# Building a minibinder against a DUF2384 domain protein

The target is a DUF2384 domain-containing protein from *Pseudoalteromonas*. Its site poses a mixed chemical problem: a nonpolar groove between helices, bordered by lysines and an arginine, with loops at either end offering exposed backbone groups. A binder must fill the groove with greasy side chains, yet satisfy the charges and polar groups around it. Every structure and every effect on binding described here was computed; none was measured.

Target sequence: MTRSNVNLESTESALVALKAFFSIMTQWRVSEEEQRILLGNPTNEVFETWKCGEATSLEKDVFMRISYVIGIYKNLMTLFPKQNQANEWLHKPNKAFDGSTALGLMLLGQTVHLREVRRYLDAQL

Starting binder, 70 residues: QFFFEENSEAFVDFLLALAMVFLFGNGDVSESPEEDEKKFRKFLEEFNIDLSEETFQRVMKRFREIKKKR

Folding the sequences together gives this model.
């Protein structure tokens, strides 16, 4: 068995990323309107096809957004001993975000905002 | 095209995050590392991800360490 590569532009990679994203959205109790913002504001039609597992590929920006969200999830599950604490952290006011929630920062709608939350959590490990 | 080299730190970290999403997020409390490995292998097969055993074990070792600390 030699090494293999994962082609992130393949249908399989798109479906894996989307399946992970929507699992996280359910656990974090993020609304569908908010989910669209996190994904870069796809049209409702595109968003619904993604929910149904019918994506053929993802643009680089969308994949990067999902990768940040998955990394945030990993960091939270690493940092918190109880699963509900990890899942609720995004919704709690936080002094690091000037009294806003991390989800509020993420919902500003640009990929840099997801990266900022990811980097904050990386520093807490 | 987006590719990871299989043994890269970035790829292993990404796989670890996926393992956490799918193994912690579904609410299953695994009784053993062997059951966690079986579930994650099934997931990888579903998505046609073929890993060397070395890379798979790197991911599962990190997963087990995090699970023990929780």
């Amino acid at each position: 068995m030699t090494r293999s590569n994962v082609n992130l532009e393949s249908t399989e990679s798109a479906l894996v990323a989307l399946k992970a994203f929507f699992s996280i959205m359910t656990q974090w109790r993020v609304s569908e309107e908010e989910q669209r913002i996190l994904l870069g504001n796809p049209t409702n039609e595109v968003f619904e096809t993604w929910k149904c597992g019918e994506a053929t590929s993802l643009e680089k920006d969308v994949f990067m957004r999902i990768s940040y969200v998955i990394g945030i999830y990993k960091n939270l599950m690493t940092l918190f001993p109880k699963q509900n604490q990890a899942n609720e952290w995004l919704h709690k006011p936080n002094k690091a975000f000037d009294g806003s929630t991390a989800l509020g920062l993420m919902l500003l709608g640009q990929t840099v905002h997801l990266r900022e939350v990811r980097r904050y959590l990386d520093a807490q490990l | 095209q987006f590719f990871f080299e299989e043994n890269s730190e970035a790829f292993v970290d990404f796989l670890l995050a996926l393992a956490m999403v799918f193994l912690f997020g579904n609410g299953d409390v695994s009784e053993s590392p062997e059951e966690d490995e079986k579930k994650f292998r099934k997931f990888l097969e579903e998505f046609n991800i073929d890993l060397s055993e070395e890379t798979f074990q790197r991911v599962m070792k990190r997963f087990r360490e995090i699970k023990k600390k929780r």

In the starting model, helix 1 of the binder filled the groove. V21 sat against the target's A20, I24 and Y73, while L18 met V16. D13 formed salt bridges with K74 and R118. The N-terminal loop lay along L8, F43 and F47 of helix 2 covered V16, and the C-terminal R70 reached the backbone of M77.

## The N-terminal loop and the face of helix 1

The first candidate carried F4→I + L16→M + V21→L. It was strongly disfavored by the calculation, and the start remained the current lead. F4, in the loop, had rested on the target's L8; L16 and V21, on helix 1, had covered K74 and the A20/I24/Y73 pocket. The model could not place the new side chains reliably, so the contacts do not explain the result.

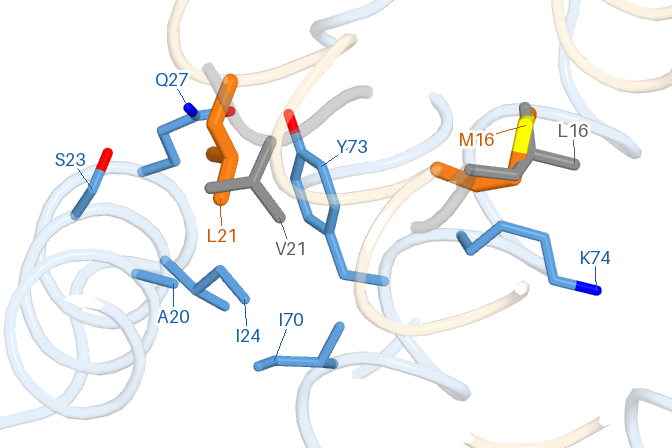
V21→L and L16→M, with old side chains gray, new ones orange and the target's A20, I24, I70, Y73 and K74 among the residues in blue. Each close-up shows one of several predicted models, with close polar atoms joined by dashes; some don't hold up in repeat predictions, and the text doesn't count them.

The next candidate combined F3→Y + L16→M + L18→K. It too was strongly disfavored, leaving the lead unchanged. F3 had touched the target's N5 from the loop, and L18 had pressed on V16 from helix 1. Placement was again unreliable, but setting lysine's charge against nonpolar V16 may have been costly.

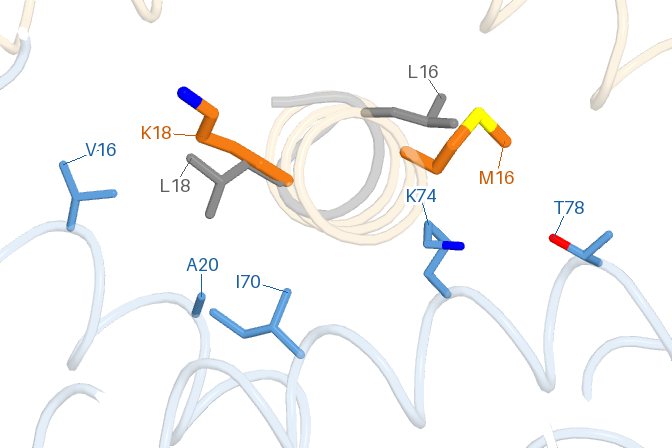
L18→K and L16→M, laid onto the earlier design's pose, near the target's V16, A20, I70, K74 and T78.

Then came F2→S + M20→V + K69→R. This candidate was favored by the calculation and became the current lead. In the loop, S2 gave up F2's contacts with the target's L8, E9 and K60. On helix 1, V20 kept M20's contacts with K74 and M77 and added Y73. On helix 3, R69 settled on T78, where K69 had held nothing steadily. The gains on the helices may have outweighed the loss in the loop, but no swap can be credited alone.

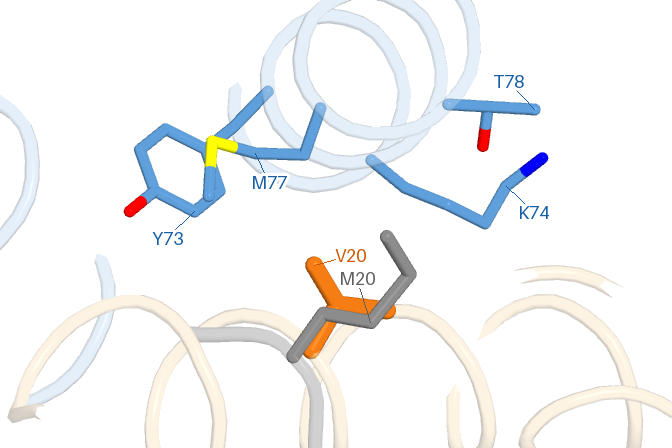
M20→V beside the target's Y73, K74, M77 and T78.

## Helix 2, helix 3 and the C-terminal residue

On that lead, the next candidate tried E6→T + L16→T + F47→I. It was strongly disfavored, and the lead stood. E6 had only grazed the target's S4, and T6 held nothing. On helix 1, T16 merely brushed K74, where L16 had packed firmly. On helix 2, I47 kept V16 but lost L15 and K19. Threonine is smaller and more polar than leucine, which may have weakened the cover over K74.

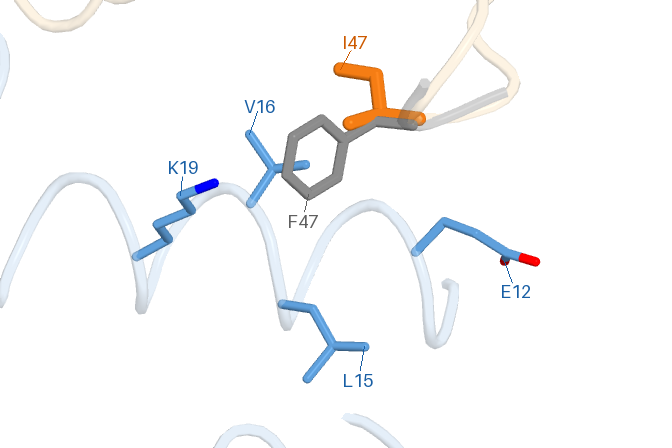
F47→I beside the target's E12, L15, V16 and K19.

Another candidate joined E6→G + F22→Y + R70→K. It was disfavored, so the lead was kept. G6 lost the faint touch on the target's S4. On helix 1, Y22 still covered K19 and A20, and its side chain added hydrogen bonds to the backbone of V16 and A20. At the C-terminus, K70 kept R70's hydrogen bonds to the backbone of M77 and F80 but lost the one to P81. Lysine has fewer N–H groups than arginine, a possible part of the penalty.

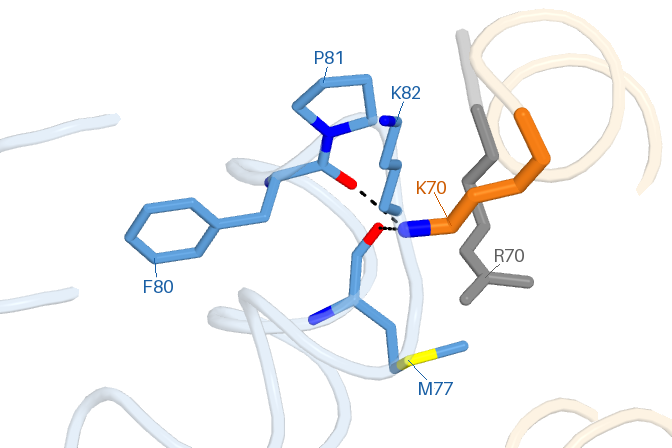
R70→K, with the old binder laid onto the new pose, near the target's M77, F80, P81 and K82.

The following candidate held E6→Q + N48→R + I66→E. The calculation strongly disfavored it, and the lead did not change. Q6 held nothing; R48, in the loop after helix 2, packed against the target's E12. On helix 3, I66 had covered K74 and T78. E66 instead formed a salt bridge with K74 and a hydrogen bond with T78, while D13 lost its salt bridges with K74 and R118. The new acid may have competed with D13 for K74.

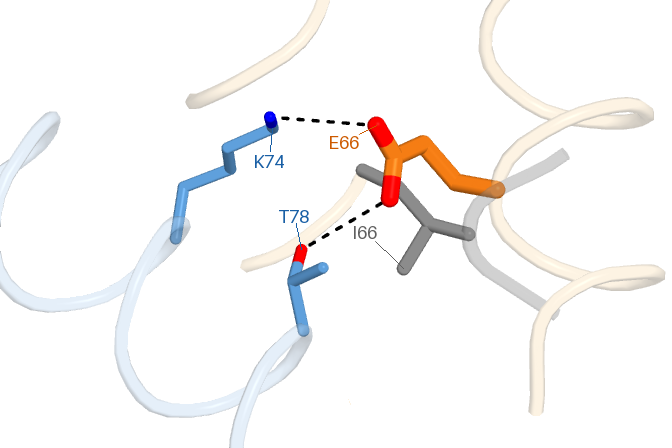
I66→E beside the target's K74 and T78.

## The loop near F63 and the middle of helix 1

Next were F3→L + V21→M + F24→Y. This candidate was disfavored and set aside. In the lead, F3 touched the target's L8, F63 and M64 from the loop; L3 kept only M64. On helix 1, M21 still reached A20, I24 and Y73, and Y24 still covered M77, but neighboring V20 lost Y73 and F22 lost K19 and A20. Leucine's smaller, non-aromatic side chain may have served the F63 region less well.

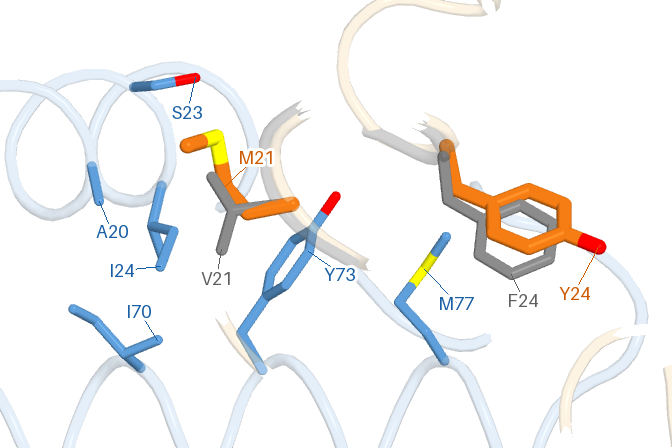
V21→M and F24→Y near the target's A20, I24, I70, Y73 and M77.

A further candidate brought F3→Y + E6→P + F47→E. It was favored and replaced the current lead. Y3 packed on the target's S13 and F63, and its side chain hydrogen-bonded to the backbone of L58. P6 grazed S4 and N7. On helix 2, E47 gave up L15, kept V16 and K19, and added a salt bridge with K19. D13 lost both of its salt bridges. The attraction between E47 and K19 may have helped, although the three swaps came together.

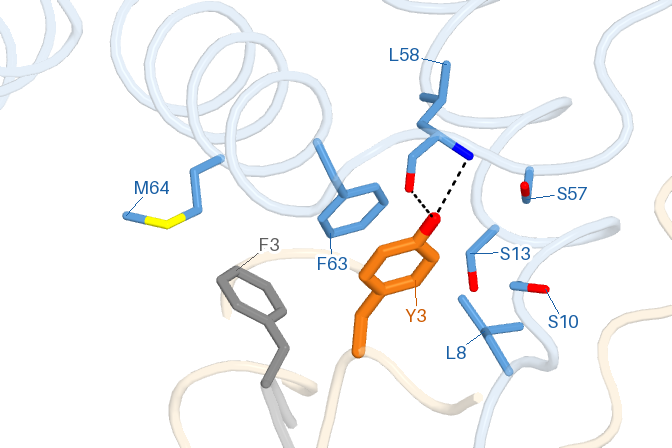
F3→Y near the target's L8, S13, L58, F63 and M64.

The candidate after that made Q1→N + A17→G + D50→K. It was favored and became the new lead. At the chain's start, N1 only grazed the target's E9. On helix 1, G17 brushed I70 and K74, where A17 had packed. In the loop after helix 2, K50 lost D50's faint touch on N5. D13, meanwhile, regained its salt bridges with K74 and R118. That recovery may have contributed, but the contacts do not show which swap brought it about.

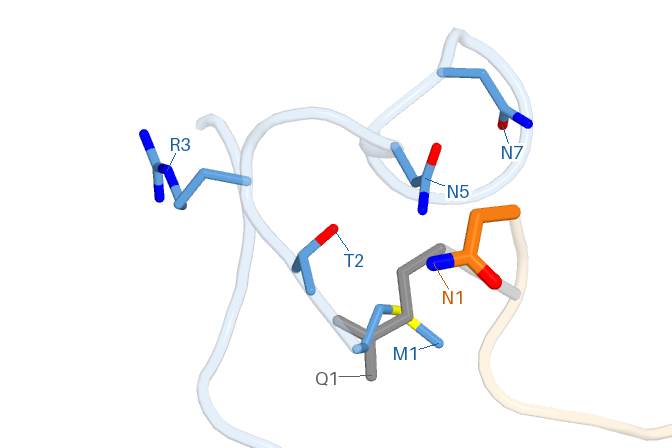
Q1→N near the target's M1, T2, R3, N5 and N7.

From there, a candidate tested L18→Y + V20→I + R70→Y. It was strongly disfavored, and the lead survived. On helix 1, Y18 left the target's V16 for I70 and K74, while I20 traded Y73, K74 and M77 for V16. Y70 lost all of R70's hydrogen bonds to the backbone of M77, F80 and P81 and merely grazed N7. The whole pose shifted, perhaps because the larger side chains crowded helix 1.

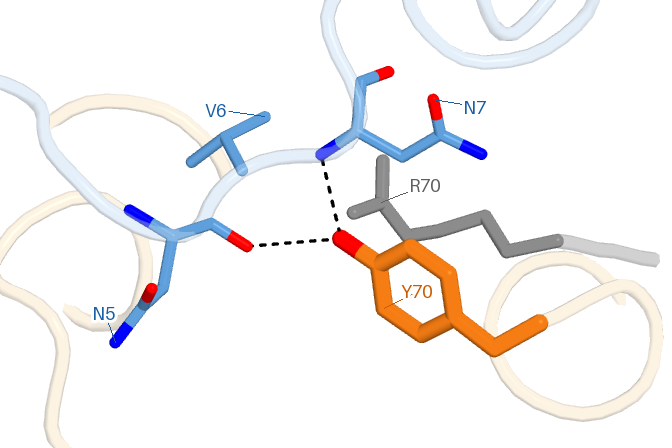
R70→Y, with the old binder laid onto the new pose, near the target's N5, V6 and N7.

## Around the target's L8

Another candidate introduced F11→M + D28→L + I49→L. It was favored and carried forward as the lead. On helix 1, M11 packed on the target's L8, where F11 had held nothing steady. In the loop after helix 2, L49 kept I49's contact with V16 and added L8 and E12. L28, in the loop after helix 1, touched nothing, as D28 had. The S2 side chain now hydrogen-bonded to the backbone of L8, though D13 lost K74. Fuller nonpolar cover around L8 is a plausible reason for the gain.

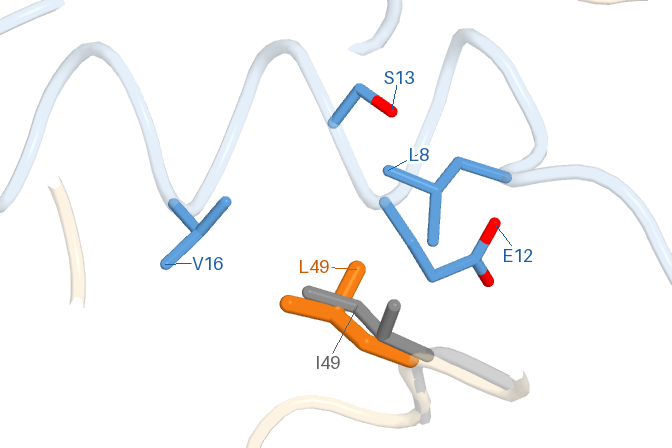
I49→L near the target's L8, E12, S13 and V16.

The next candidate set L18→M + F43→N + E47→I against this lead. It was disfavored and not adopted. On helix 1, M18 kept the target's V16 and added A20. On helix 2, N43 lost F43's contact with V16, and I47 kept V16 but lost the salt bridge with K19. Uncharged isoleucine cannot replace that bridge, which may explain some of the result.

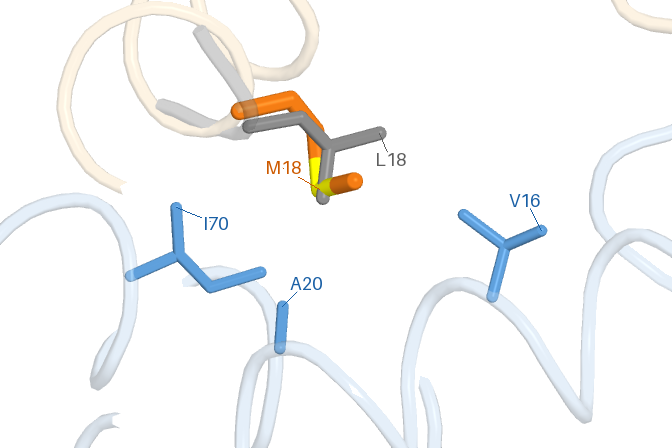
L18→M beside the target's V16, A20 and I70.

Then N1→Q + F43→L + R69→P were tried. The calculation strongly disfavored them, and the lead remained. Q1 lost the backbone hydrogen bonds that N1 had made to the target's E9 and S10. L43 no longer held V16, and P69, on helix 3, only grazed F80, where R69 had packed on T78 and L125. The pose shifted. Proline tends to disrupt helices, a likely contributor here.

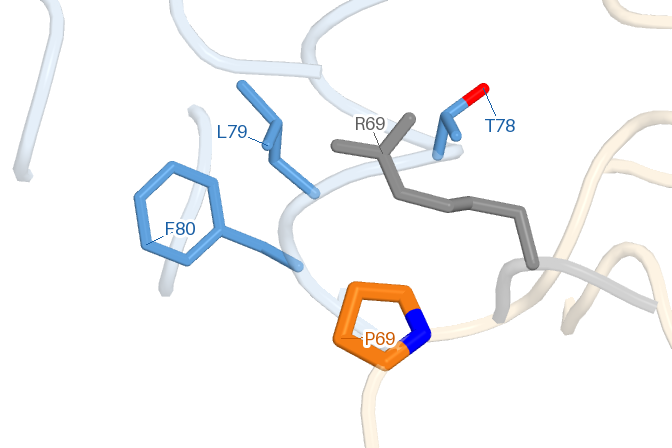
R69→P, with the old binder laid onto the new pose, near the target's T78, L79 and F80.

A candidate with F4→Y + P6→S + R70→T followed. It was disfavored, so nothing was carried forward. In the loop, Y4 lost F4's packing on the target's L8 and F63 and its backbone hydrogen bond to N7; S6 lost P6's contact with N7. T70 kept only T78, giving up the backbone of M77, F80 and P81. Threonine's short side chain may simply not have replaced arginine's reach.

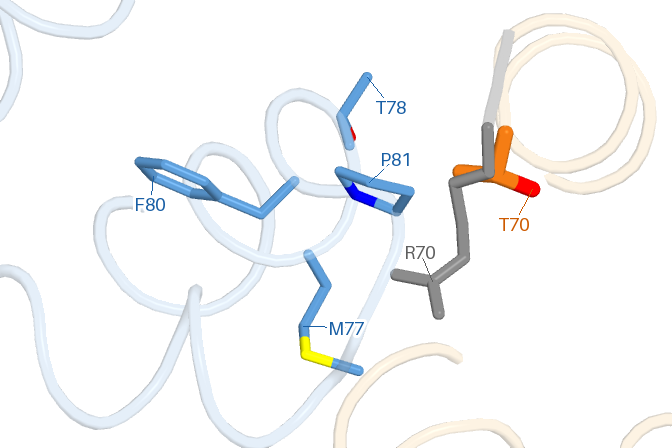
R70→T near the target's M77, T78, F80 and P81.

## The charged and nonpolar sides of helix 1

The next swaps were D13→E + F24→L + L51→I. The candidate was neither favored nor disfavored, and the existing lead was retained. E13 kept the salt bridge with the target's R118, and L24 kept M77, both from helix 1. In the loop before helix 3, I51 packed on L8, where L51 had grazed V6. E13 carries the same charge as D13, which may help explain the small effect.

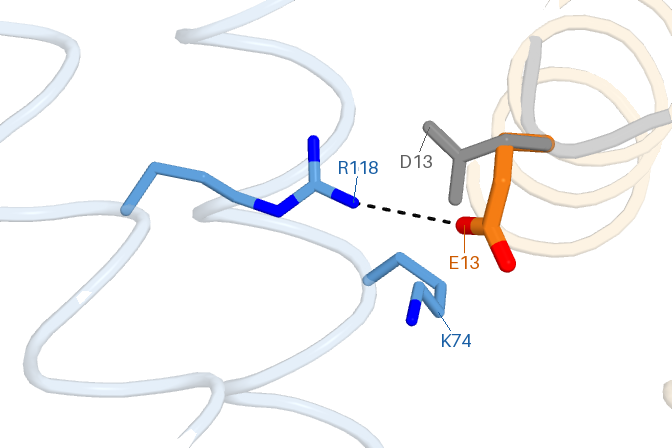
D13→E beside the target's K74 and R118.

D13→E returned in another candidate, now with K50→M + R70→F. This one was strongly disfavored and dropped. E13 again held the target's R118. In its loop, M50 packed on N5 and made backbone hydrogen bonds to S4 and N5. F70 kept P81 but lost every hydrogen bond made by R70, because its side chain cannot form ordinary ones. That loss may have mattered, though M50's effect was not separated from it.

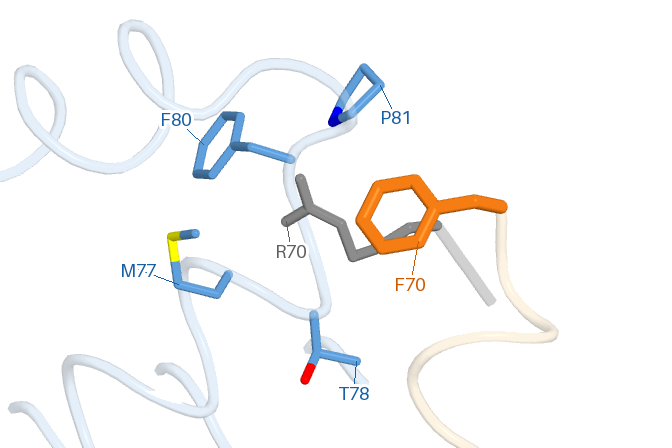
R70→F near the target's M77, T78, F80 and P81.

A different candidate paired N7→S + F14→L + R69→I. It was strongly disfavored, and the lead held. Neither N7 nor S7 of the binder touched the target steadily. On helix 1, F14 had packed on the target's L8, V16, A17, F63 and I70; L14 kept A17 and F63, gained S13 and lost the rest. I69, on helix 3, only grazed T78. The pose shifted, and leucine's smaller size may have left the groove less well filled.

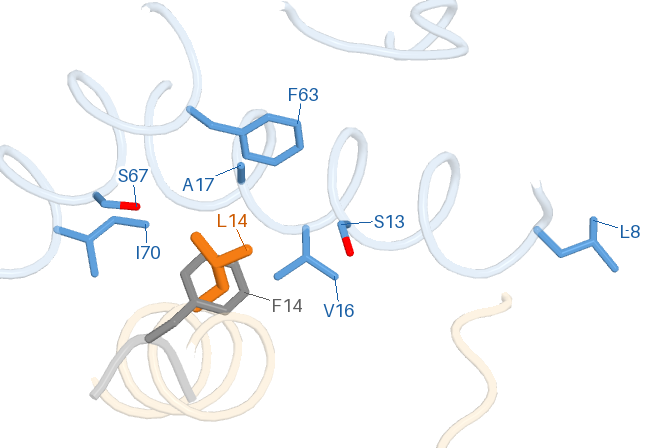
F14→L near the target's L8, V16, A17, F63 and I70.

The next candidate contained E5→Q + D13→A + L18→A. It was disfavored, leaving the lead in place. Q5 lost a faint touch on the target's N7. On helix 1, A13 lost the salt bridge with R118, and A18 only grazed V16 and I70. Alanine offers neither aspartate's charge nor leucine's bulk, so both losses may have counted.

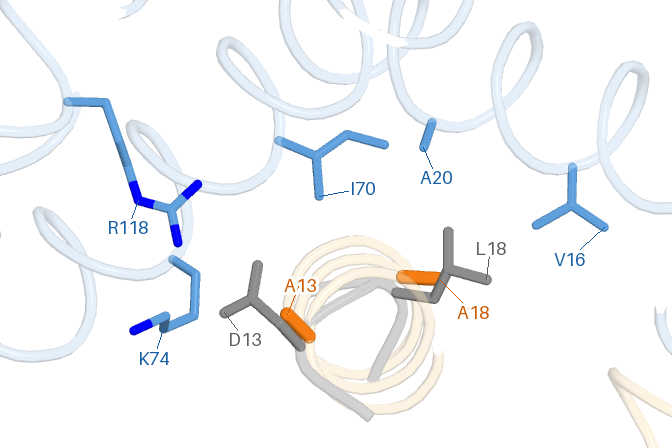
L18→A and D13→A near the target's V16, A20, I70, K74 and R118.

## The complete interface

The best design overall was the one that introduced M11, L28 and L49. Compared with the start, it was strongly favored by the calculation.

Final binder sequence: NSYFEPNSEAMVDFLLGLAVVFLFGNGLVSESPEEDEKKFRKFLEEENLKLSEETFQRVMKRFREIKKRR

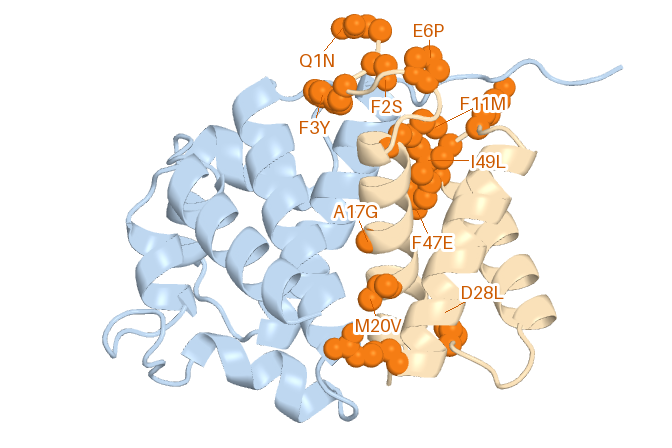
The whole final complex, target pale blue and binder pale orange, with side chains that differ from the start as orange spheres.

## What this target wants from a binder

The predictions favor a nonpolar face on helix 1. F14, L16, L18, V20 and V21 carry it against the target's V16, A20, I24, I70, Y73 and K74. Every replacement tried for L18 or L16 came in a disfavored candidate, as did leucine at 14, isoleucine at 20, and leucine or methionine at 21. Position 24 looks more tolerant: leucine there was part of a neutral change.

Charge belongs at the edges. An acid at 13 suits R118 and sometimes K74, and glutamate at 47 suits K19. R70 deserves particular care, since lysine, tyrosine, threonine and phenylalanine each appeared in disfavored candidates and each lost at least one hydrogen bond to the target's backbone. R69 is best kept as well, with proline and isoleucine the swaps to avoid.

Around L8, the predictions favor F4, M11 and L49, with Y3 reaching F63 and the backbone of L58. Y3 also appeared in an early disfavored candidate, so its value depends on, or was masked by, its companions. F43 on helix 2 and I66 on helix 3 should stay nonpolar.

Because swaps were always tested in groups, these are leanings for single positions, not proofs.